# Tuning an antibody Fv against a cytidyltransferase-like protein

The target was a cytidyltransferase-like domain-containing protein from a marine sediment metagenome.

Target sequence: MKMVLVSGGFDPLHDGHLDLLEGAAQYGSVIVALTSDAWLVRKKGYAFLPWLVRARILRALEPVHDVINFNDGDNSTCSALLKVLPQIFANGGDRTEADSREHEVCHKFGIKELFDVGGPKKVSSQGLVNDAIFECTGLRP

Starting heavy (HC) and light (LC) variable domains, each numbered sequentially: VH: DVQLQESGPSLVKPSQTLSLTCSVTGDSIGEGLLSWIRKFPGNRLEYMGYVNYNGRTWYNPSLKSRISITRDTSKNQYYLDLNSVTTEDTATYYCANWGLDYWGQGTLVTVSA VL: DIVLTQSPATLSVTPGNSVSLSCRASQSIYMQVHWYQQKSHESPRLLIKATALRESGIPSRFSGSGSGTDFTLSINSVETEDFGMYFCQQRRYDPPTFGGGTKLEIK

This is the structural model for those sequences.
Amino acid sequence: MKMVLVSGGFDPLHDGHLDLLEGAAQYGSVIVALTSDAWLVRKKGYAFLPWLVRARILRALEPVHDVINFNDGDNSTCSALLKVLPQIFANGGDRTEADSREHEVCHKFGIKELFDVGGPKKVSSQGLVNDAIFECTGLRP
Amino acid sequence: DVQLQESGPSLVKPSQTLSLTCSVTGDSIGEGLLSWIRKFPGNRLEYMGYVNYNGRTWYNPSLKSRISITRDTSKNQYYLDLNSVTTEDTATYYCANWGLDYWGQGTLVTVSA
Amino acid sequence: DIVLTQSPATLSVTPGNSVSLSCRASQSIYMQVHWYQQKSHESPRLLIKATALRESGIPSRFSGSGSGTDFTLSINSVETEDFGMYFCQQRRYDPPTFGGGTKLEIK
């Protein structure tokens, strides 16, 4: 069983996330390291959907083999990489270079890093939320 | 706390199906995957396979399609069926999470006439 | 299948002395060896994952080292509670496999 780790908030889910997940699934069984609600608050100021809801939605997707939590307090995927020890760590188009800590873990444990999985990023969860705010209020955040 | 507990018959006759249940209580195991492992007399361990939350499975090729691992999400229970057993299937059977850091207590199954 | 060969099969030690247990893989598994302890009538307990990462609650007298094909579990100043079976495991390649075990017993 070849395991491919993908990380992110997926909040809210959009079709660009499916591009990433389907692209990763071409390499093996996709494990999603799903970031905490606290991580979302640190990154964008809110969590749109709680972790359990996001995990349930992701687990319903064809390309997703499993969803796991992990300690993301250092804002890296390192603890998930060490928890899963996948063959492949797959990154989407919004990551053009490795975090040095994640790269160090991947190199040490023989984990292949892939970038640009799923093609260029054309949609963001924050962009969708901001567009909805504009449609409802006329104001740009 | 996550607790795993195996249950089922301790004695099975050759050529029959060995059927075990793993009950998960307390907090969720976090990974959504449940594994079965067995330990033979003489201390040899064998990883048998797993099932995920959607019922997708992976089985050790050594079991030659004799194995079936299933789940019932409403009961938080997982099942192992091993068909056409022989005395060589006598072992202590464990369920565990995918990371193998949470194990059940184990149940000894003897295959004997 | 990746074969993990543990040596010695049995290791007799007086409490207070230090020991090293060997695990050799039939091909490189990078740094992806895991170590388990199993005492009589108990389930296996994960001690060390990924060669050297001690699990929470595991005493500092346990340590791991190695890479590629050769791995070592070290126990400094063995205590009476440490006697039992020790297994190495790999999950880098399918199927996941375990070593044959080392029995640590009182001398």
């Amino acid at each position: 069983m070849k395991m491919v780790l993908v990380s992110g908030g997926f909040d809210p889910l959009h079709d660009g996330h499916l591009d990433l997940l389907e692209g990763a699934a071409q390499y093996g069984s996709v494990i999603v390291a799903l970031t905490s609600d606290a991580w979302l608050v640190r990154k964008k100021g809110y969590a749109f959907l709680p972790w359990l809801v996001r995990a349930r939605i992701l687990r319903a997707l064809e390309p997703v083999h499993d969803v796991i939590n992990f300690n993301d307090g250092d804002n890296s995927t390192c603890s998930a990489l060490l928890k899963v020890l996948p063959q492949i760590f797959a990154n989407g188009g919004d990551r053009t270079e490795a975090d040095s800590r994640e790269h160090e873990v991947c190199h040490k444990f023989g984990i292949k890093e892939l970038f640009d999985v799923g093609g260029p990023k054309k949609v963001s969860s924050q962009g969708l939320v901001n567009d909805a705010i504009f449609e409802c209020t006329g104001l740009r955040p | 706390d996550v607790q795993l507990q195996e249950s089922g018959p301790s004695l099975v006759k050759p050529s029959q199906t060995l059927s075990l249940t793993c009950s998960v209580t307390g907090d969720s195991i976090g990974e959504g995957l449940l594994s079965w492992i067995r330990k033979f007399p003489g201390n040899r361990l064998e990883y048998m396979g797993y099932v995920n939350y959607n019922g997708r499975t992976w089985y050790n090729p050594s079991l030659k399609s004799r194995i079936s691992i299933t789940r019932d999400t409403s009961k938080n229970q997982y099942y192992l069926d091993l068909n056409s057993v022989t005395t060589e299937d006598t072992a202590t059977y464990y369920c565990a999470n995918w990371g193998l850091d949470y194990w059940g207590q184990g149940t000894l199954v003897t295959v004997s006439a | 299948d990746i074969v993990l060969t543990q040596s010695p099969a049995t290791l007799s030690v007086t409490p207070g002395n230090s020991v090293s247990l060997s695990c050799r893989a039939s091909q490189s598994i990078y740094m992806q060896v895991h170590w388990y302890q199993q005492k009589s009538h108990e389930s296996p307990r994960l001690l060390i994952k990924a060669t050297a990462l001690r699990e929470s609650g595991i005493p500092s007298r346990f340590s791991g080292s190695g890479s590629g094909t050769d791995f070592t579990l070290s126990i400094n100043s063995v205590e009476t509670e440490d006697f039992g079976m020790y297994f190495c495991q790999q999950r880098r390649y399918d199927p996941p496999t375990f070593g044959g075990g080392t029995k640590l017993e009182i001398k």

The structures and effects described here are a model's predictions, plausible but never measured.

## 1. HC tryptophan 98 to aspartate

With HC tryptophan 98 to aspartate, the predicted association with the target deteriorated sharply. In CDR-H3, Trp98 had rested against the target's Met3, on a strand, and Val84, on a helix. The mutant could not be placed on the target with confidence, so its contacts were unknown. A small, charged side chain was probably a poor replacement for a broad ring on this hydrophobic patch. The starting design remained the running best.

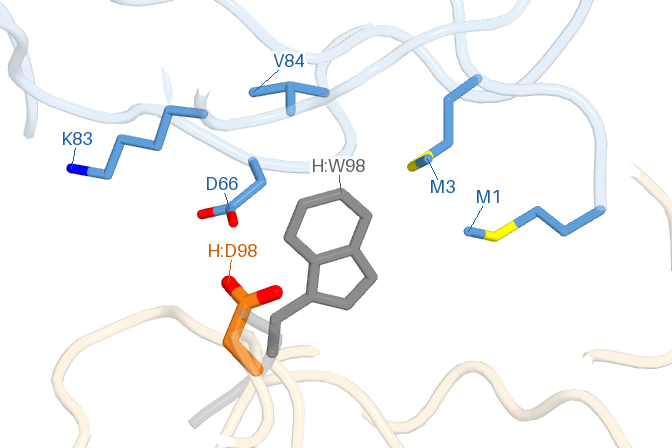
HC tryptophan 98 to aspartate near target Met3 and Val84, with the old side chain in gray, the new one in orange and target residues in blue. Dashes in these pictures mark polar contacts in a single prediction; a bond that most other predictions lack is treated as absent in the text.

## 2. HC glycine 32 to tyrosine

Predicted affinity following HC glycine 32 to tyrosine turned out higher. This CDR-H1 position only grazed the target's Asp66, both before and after, so the contacts did not explain the gain. Replacing a flexible glycine may have steadied the loop. The mutant became the running best.

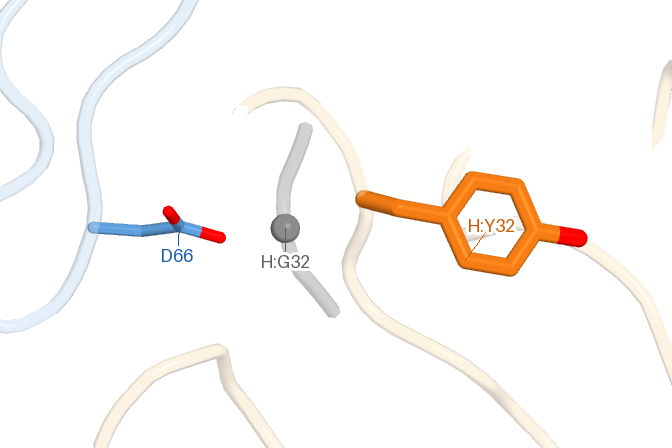
HC glycine 32 to tyrosine beside target Asp66.

## 3. HC arginine 56 to glutamate

Our calculations indicated that HC arginine 56 to glutamate disfavored complex formation. Arg56, in CDR-H2, had lain against the target's His65, and glutamate made a hydrogen bond to that residue instead. Elsewhere, the backbone of HC Gly30 lost its hydrogen bond to target Arg59. In this setting, the new bond apparently did not make up for what was lost, and the running best kept its arginine.

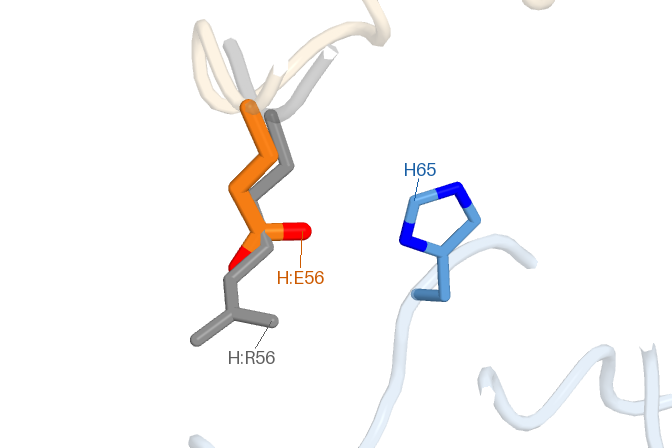
HC arginine 56 to glutamate beside target His65.

## 4. HC glycine 30 to lysine

The mutant carrying HC glycine 30 to lysine was classified as about neutral for predicted affinity. Lysine preserved this CDR-H1 position's backbone hydrogen bond to target Arg59 and also leaned against the target's Trp51 and Asn69. However, HC Asn54 lost its hydrogen bond to the Arg59 backbone. Gain and loss may have canceled out, and the substitution was not kept.

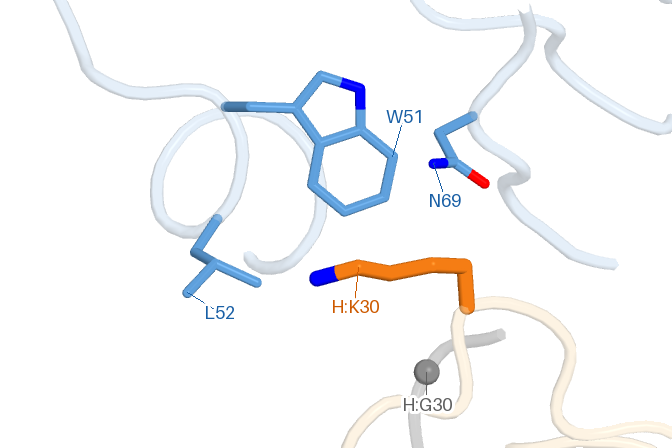
HC glycine 30 to lysine near target Trp51, Leu52 and Asn69, with the old binder superimposed on the new complex.

## 5. HC asparagine 54 to lysine

With HC asparagine 54 to lysine, the modelled association improved. Asn54, in CDR-H2, had hydrogen-bonded to the backbone of target Arg59. Lysine kept that bond and also reached the backbone of Leu61 and Val64, where the target's helix gives way to a loop.

Helix ends often expose carbonyl oxygens, and lysine's long, flexible side chain can deliver a positive charge among them. That likely accounted for the gain. This mutant became the running best.

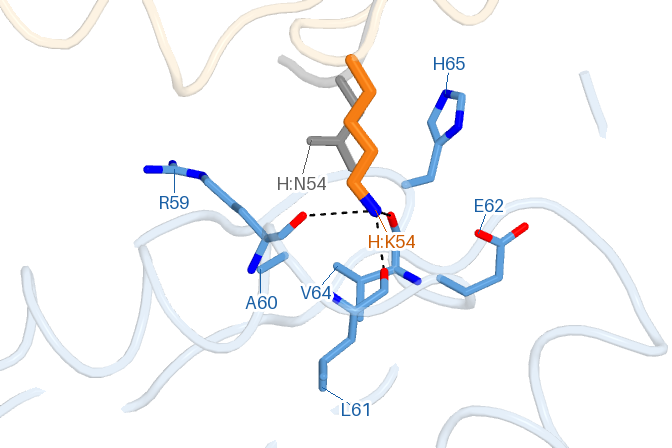
HC asparagine 54 to lysine near target Arg59, Leu61, Glu62 and Val64.

## 6. HC tyrosine 53 to histidine

Computed affinity following HC tyrosine 53 to histidine was essentially unchanged. Tyr53, in CDR-H2, had packed against target Arg59. Histidine did the same and added hydrogen bonds to the backbone of Arg59 and His65. Either flat ring seemed able to do the packing, while the extra bonds may have merely replaced bonds to water. Tyrosine stayed in the running best.

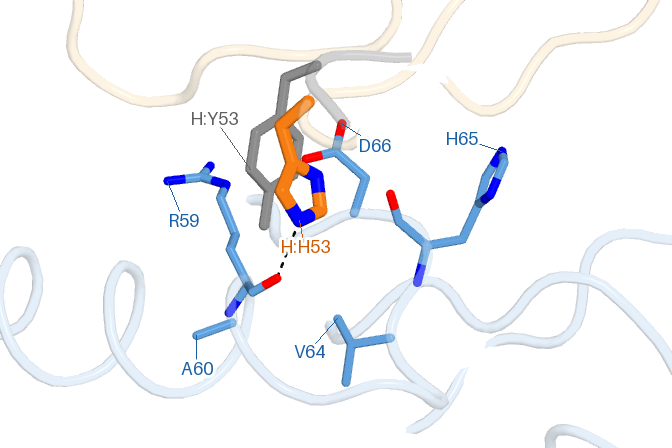
HC tyrosine 53 to histidine near target Arg59, His65 and Asp66.

## 7. HC glycine 30 to alanine, lysine 54 to threonine and arginine 56 to histidine

Our calculations indicated that HC glycine 30 to alanine, lysine 54 to threonine and arginine 56 to histidine together strongly disfavored complex formation. In the running best, Gly30 had only brushed the target's Arg59 and Asp66, while Lys54 bonded to the backbone of Arg59, Leu61 and Val64. Arg56 had formed a salt bridge with target Glu62 and a hydrogen bond to its backbone.

The model found no reliable arrangement for the mutant complex. Shortening both positively charged CDR-H2 side chains plausibly broke their hold on the target loop, although no single substitution could be blamed. None was carried forward.

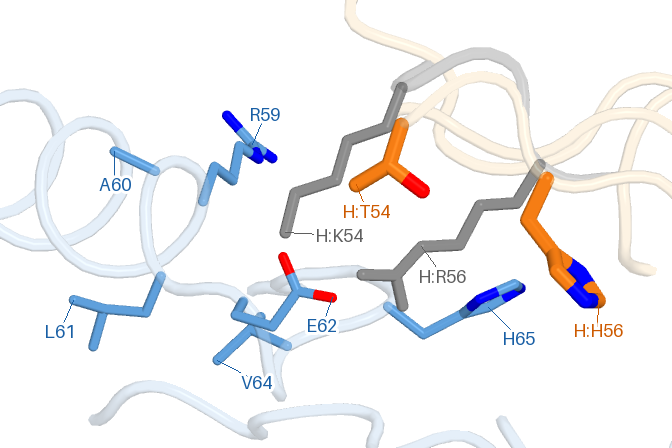
HC lysine 54 to threonine and arginine 56 to histidine near target Arg59, Leu61, Glu62 and Val64, with the mutant superimposed on the earlier complex.

## 8. HC isoleucine 29 to tyrosine and arginine 56 to glutamate

The mutant combining HC isoleucine 29 to tyrosine with HC arginine 56 to glutamate was predicted to be affinity-enhancing. Ile29, in CDR-H1, had made no lasting target contact, whereas Tyr29 used its backbone to hydrogen-bond to target Arg59. Position 56 traded its bonds with target Glu62 for a hydrogen bond to His65. HC Tyr53 gained packing against His65 and a bond to the Val64 backbone, while HC Lys54 let go of the Arg59 backbone and LC Pro96 left target Met1.

Glu56 alone had been unfavorable in mutant 3, but here it had both Tyr29 and Lys54 for company. Its value may therefore have depended on its neighbors, or Tyr29 may have outweighed its cost. Both substitutions entered the running best.

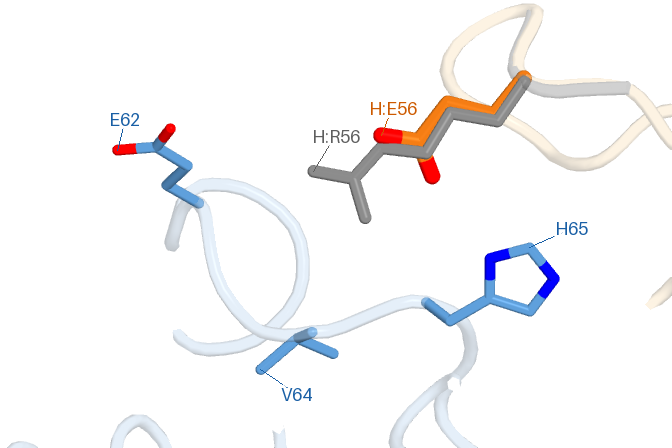
HC arginine 56 to glutamate near target Glu62, Val64 and His65.

## 9. HC tyrosine 53 to histidine

With HC tyrosine 53 to histidine on this newer background, the predicted association seemed to hold. Tyr53 had been packing against the target's Arg59, His65 and Asp66 and bonding to the backbone of Arg59 and Val64. Histidine packed only against Arg59 and bonded to the backbone of Arg59 and His65, while LC Pro96 regained target Met1. As in mutant 6, a ring against Arg59 appeared sufficient. The running best was unchanged.

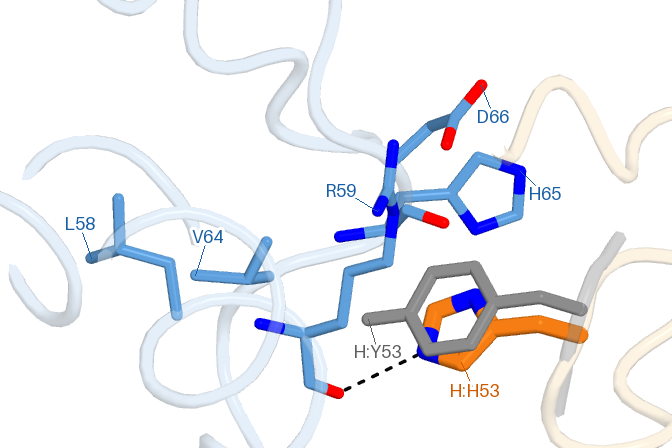
HC tyrosine 53 to histidine among target Arg59, Val64, His65 and Asp66.

## 10. HC tyrosine 50 to phenylalanine and LC tyrosine 30 to phenylalanine

Modelled affinity following HC tyrosine 50 to phenylalanine and LC tyrosine 30 to phenylalanine turned out lower. Each substitution removed a hydroxyl group. HC Tyr50, in CDR-H2, had packed against the target's Met1, Met3 and His65 and hydrogen-bonded to His65, but phenylalanine retained only the His65 packing. In CDR-L1, Phe30 lay against target Phe109 and Gly110 just as tyrosine had.

The contacts pointed to HC position 50 as the likelier cause, though the pair was not separated. Both substitutions were dropped.

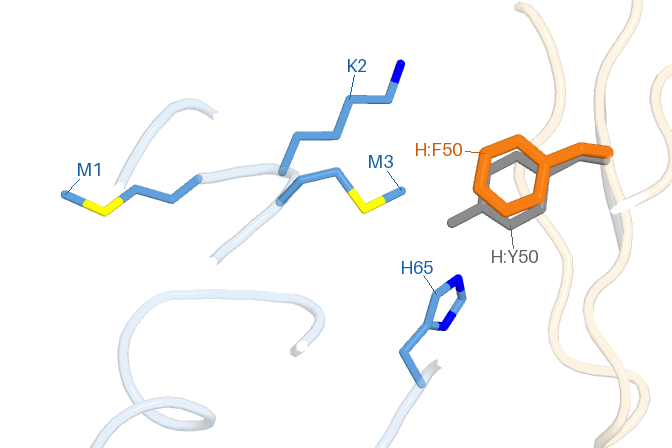
HC tyrosine 50 to phenylalanine near target Met1, Met3 and His65.

## 11. HC tyrosine 29 to tryptophan and tyrosine 50 to valine

Our calculations indicated that HC tyrosine 29 to tryptophan with HC tyrosine 50 to valine disfavored complex formation. Trp29 shifted its backbone hydrogen bond from target Arg59 to Asn69 and also packed against Asn69. Val50 touched only target Met1, giving up Met3 and His65. Valine is short and has no side-chain hydrogen-bonding group, which may have cost more than any benefit from tryptophan. The running best kept both tyrosines.

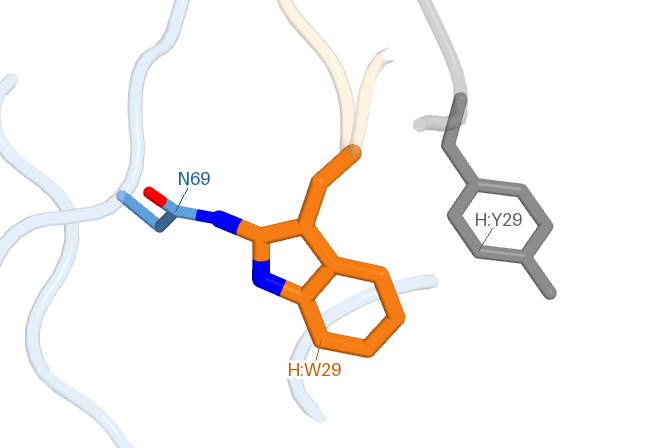
HC tyrosine 29 to tryptophan beside target Asn69, with the old binder superimposed on the new complex.

## 12. HC tryptophan 58 to tyrosine, HC glycine 99 to threonine and LC tyrosine 30 to leucine

The mutant with HC tryptophan 58 to tyrosine, HC glycine 99 to threonine and LC tyrosine 30 to leucine was computed to be affinity-enhancing. The substituted residues themselves did little at the interface. Tyr58, in CDR-H2, lost tryptophan's packing against target Met1. Thr99, in CDR-H3, just reached target Lys83, where glycine had had no steady contact. LC Leu30 only skimmed target Phe109 and Gly110, on which tyrosine had rested.

The gains appeared in CDR-H1, where the HC Tyr29 backbone bonded to target Asn69, and HC Glu31 bonded to both its side chain and its backbone. Meanwhile, HC Tyr53 lost its His65 packing and its bonds to the Arg59 and Val64 backbone. The binder may have settled slightly differently, but no one substitution could be credited. All three joined the running best.

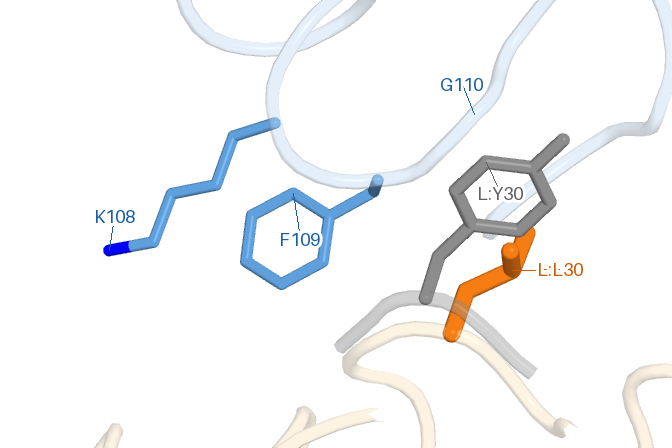
LC tyrosine 30 to leucine near target Lys108, Phe109 and Gly110.

## 13. HC tyrosine 29 to phenylalanine and tyrosine 50 to histidine

With HC tyrosine 29 to phenylalanine and HC tyrosine 50 to histidine, the predicted association deteriorated. Phe29 kept the backbone hydrogen bond to target Asn69. His50 packed only against target Met1, losing tyrosine's contact with Met3 and its packing and hydrogen bond with His65. HC Glu31 also came away from target Ile68 and Asn69.

Histidine can form hydrogen bonds, but it probably lacked tyrosine's reach. Every replacement of Tyr50 had now lost the His65 bond and fared worse, though always alongside another substitution. The running best stood.

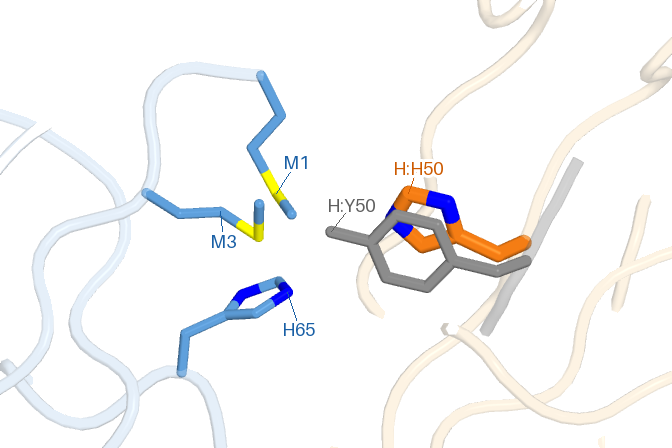
HC tyrosine 50 to histidine near target Met1, Met3 and His65.

## 14. HC aspartate 101 to glutamate

Predicted affinity following HC aspartate 101 to glutamate turned out about the same. Asp101, in CDR-H3, had had no stable target contact. The longer glutamate packed against target Lys83, as did HC Thr99, but HC Glu31 lost its contacts with target Ile68 and Asn69. One loop seemingly gained what the other gave up, and the substitution was not adopted.

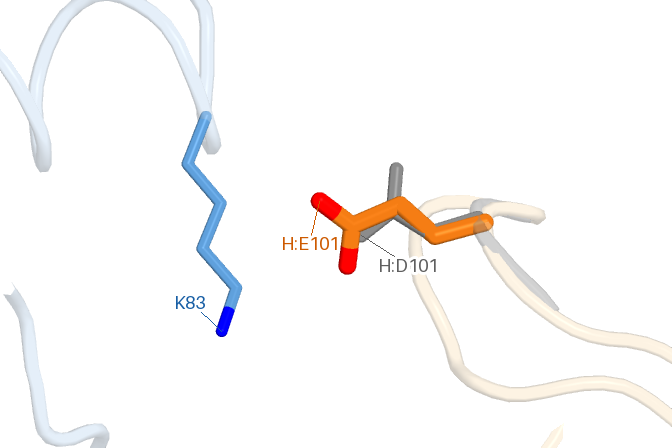
HC aspartate 101 to glutamate beside target Lys83.

## 15. LC lysine 49 to tyrosine, alanine 50 to tryptophan and arginine 92 to tyrosine

Our calculations indicated that LC lysine 49 to tyrosine, alanine 50 to tryptophan and arginine 92 to tyrosine together strongly disfavored complex formation. The framework residue Lys49 had lightly touched the target's Leu82 and Lys83. Ala50, in CDR-L2, had sat against target Phe109, and the backbone of Arg92, in CDR-L3, had bonded to target Gln87.

The mutant yielded no dependable structure for the complex. Bulky rings may have crowded a surface where alanine already made contact, though the individual effects were unresolved. All three were discarded.

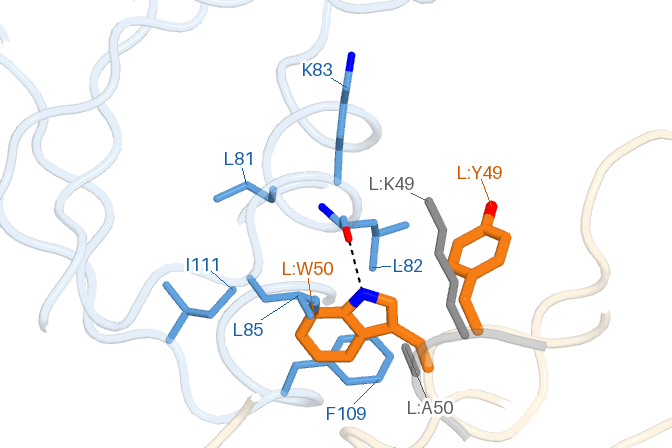
LC alanine 50 to tryptophan and lysine 49 to tyrosine near target Leu82, Lys83, Leu85 and Phe109.

## What this target wants from a binder

The best design overall was mutant 12, with a confidently modelled interface and a predicted affinity far above the start. It carried HC Tyr29, Tyr32, Lys54, Glu56, Tyr58 and Thr99, plus LC Leu30.

Final sequences: VH: DVQLQESGPSLVKPSQTLSLTCSVTGDSYGEYLLSWIRKFPGNRLEYMGYVNYKGETYYNPSLKSRISITRDTSKNQYYLDLNSVTTEDTATYYCANWTLDYWGQGTLVTVSA VL: DIVLTQSPATLSVTPGNSVSLSCRASQSILMQVHWYQQKSHESPRLLIKATALRESGIPSRFSGSGSGTDFTLSINSVETEDFGMYFCQQRRYDPPTFGGGTKLEIK

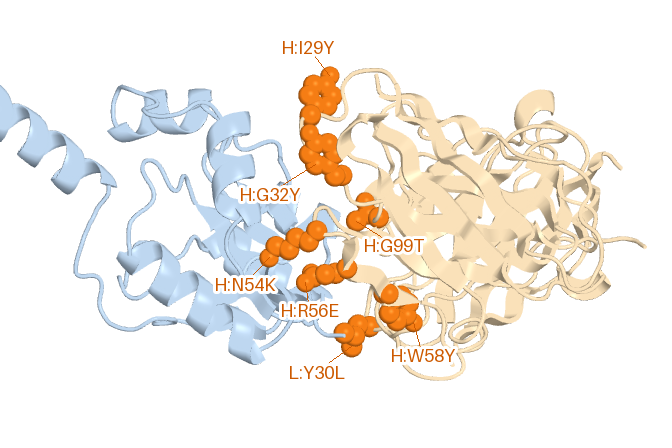
The whole final complex, with the target in pale blue, the binder in pale orange and side chains that differ from the start as orange spheres.

The predictions favored a large hydrophobic ring at HC 98, where tryptophan covered the target's Met3, Ile31 and Val84. Nearby, they favored tyrosine at HC 50, which could both pack against target Met3 and hydrogen-bond to His65.

Along the target's stretch from Arg59 to Asn69, they favored a long, positive hydrogen-bond donor at HC 54, where lysine finally engaged the backbone of Leu61, Glu62 and Val64. HC Asn52 and Glu56 bonded to His65, although Glu56 was accepted only in combination. Rings suited target Arg59, with tyrosine at HC 32 ending up against it and either tyrosine or histidine serving at HC 53. The acidic HC Glu31, never itself varied, linked target Asn69 and Lys83.

On the light chain, Met31, Gln32 and the small Ala50 gathered around target Phe109, and Leu53 rested on Leu82. LC Arg91, Arg92 and Asp94 added hydrogen bonds to the target's Lys83 and Val84, Gln87, and Met1, respectively.

The predictions argued against a small acid at HC 98 and against replacing HC Tyr50. They also disfavored the combinations that shortened HC 54 and 56 or put bulky rings at LC 49, 50 and 92. A new contact was often not enough, especially when it came with a loss in a neighboring loop.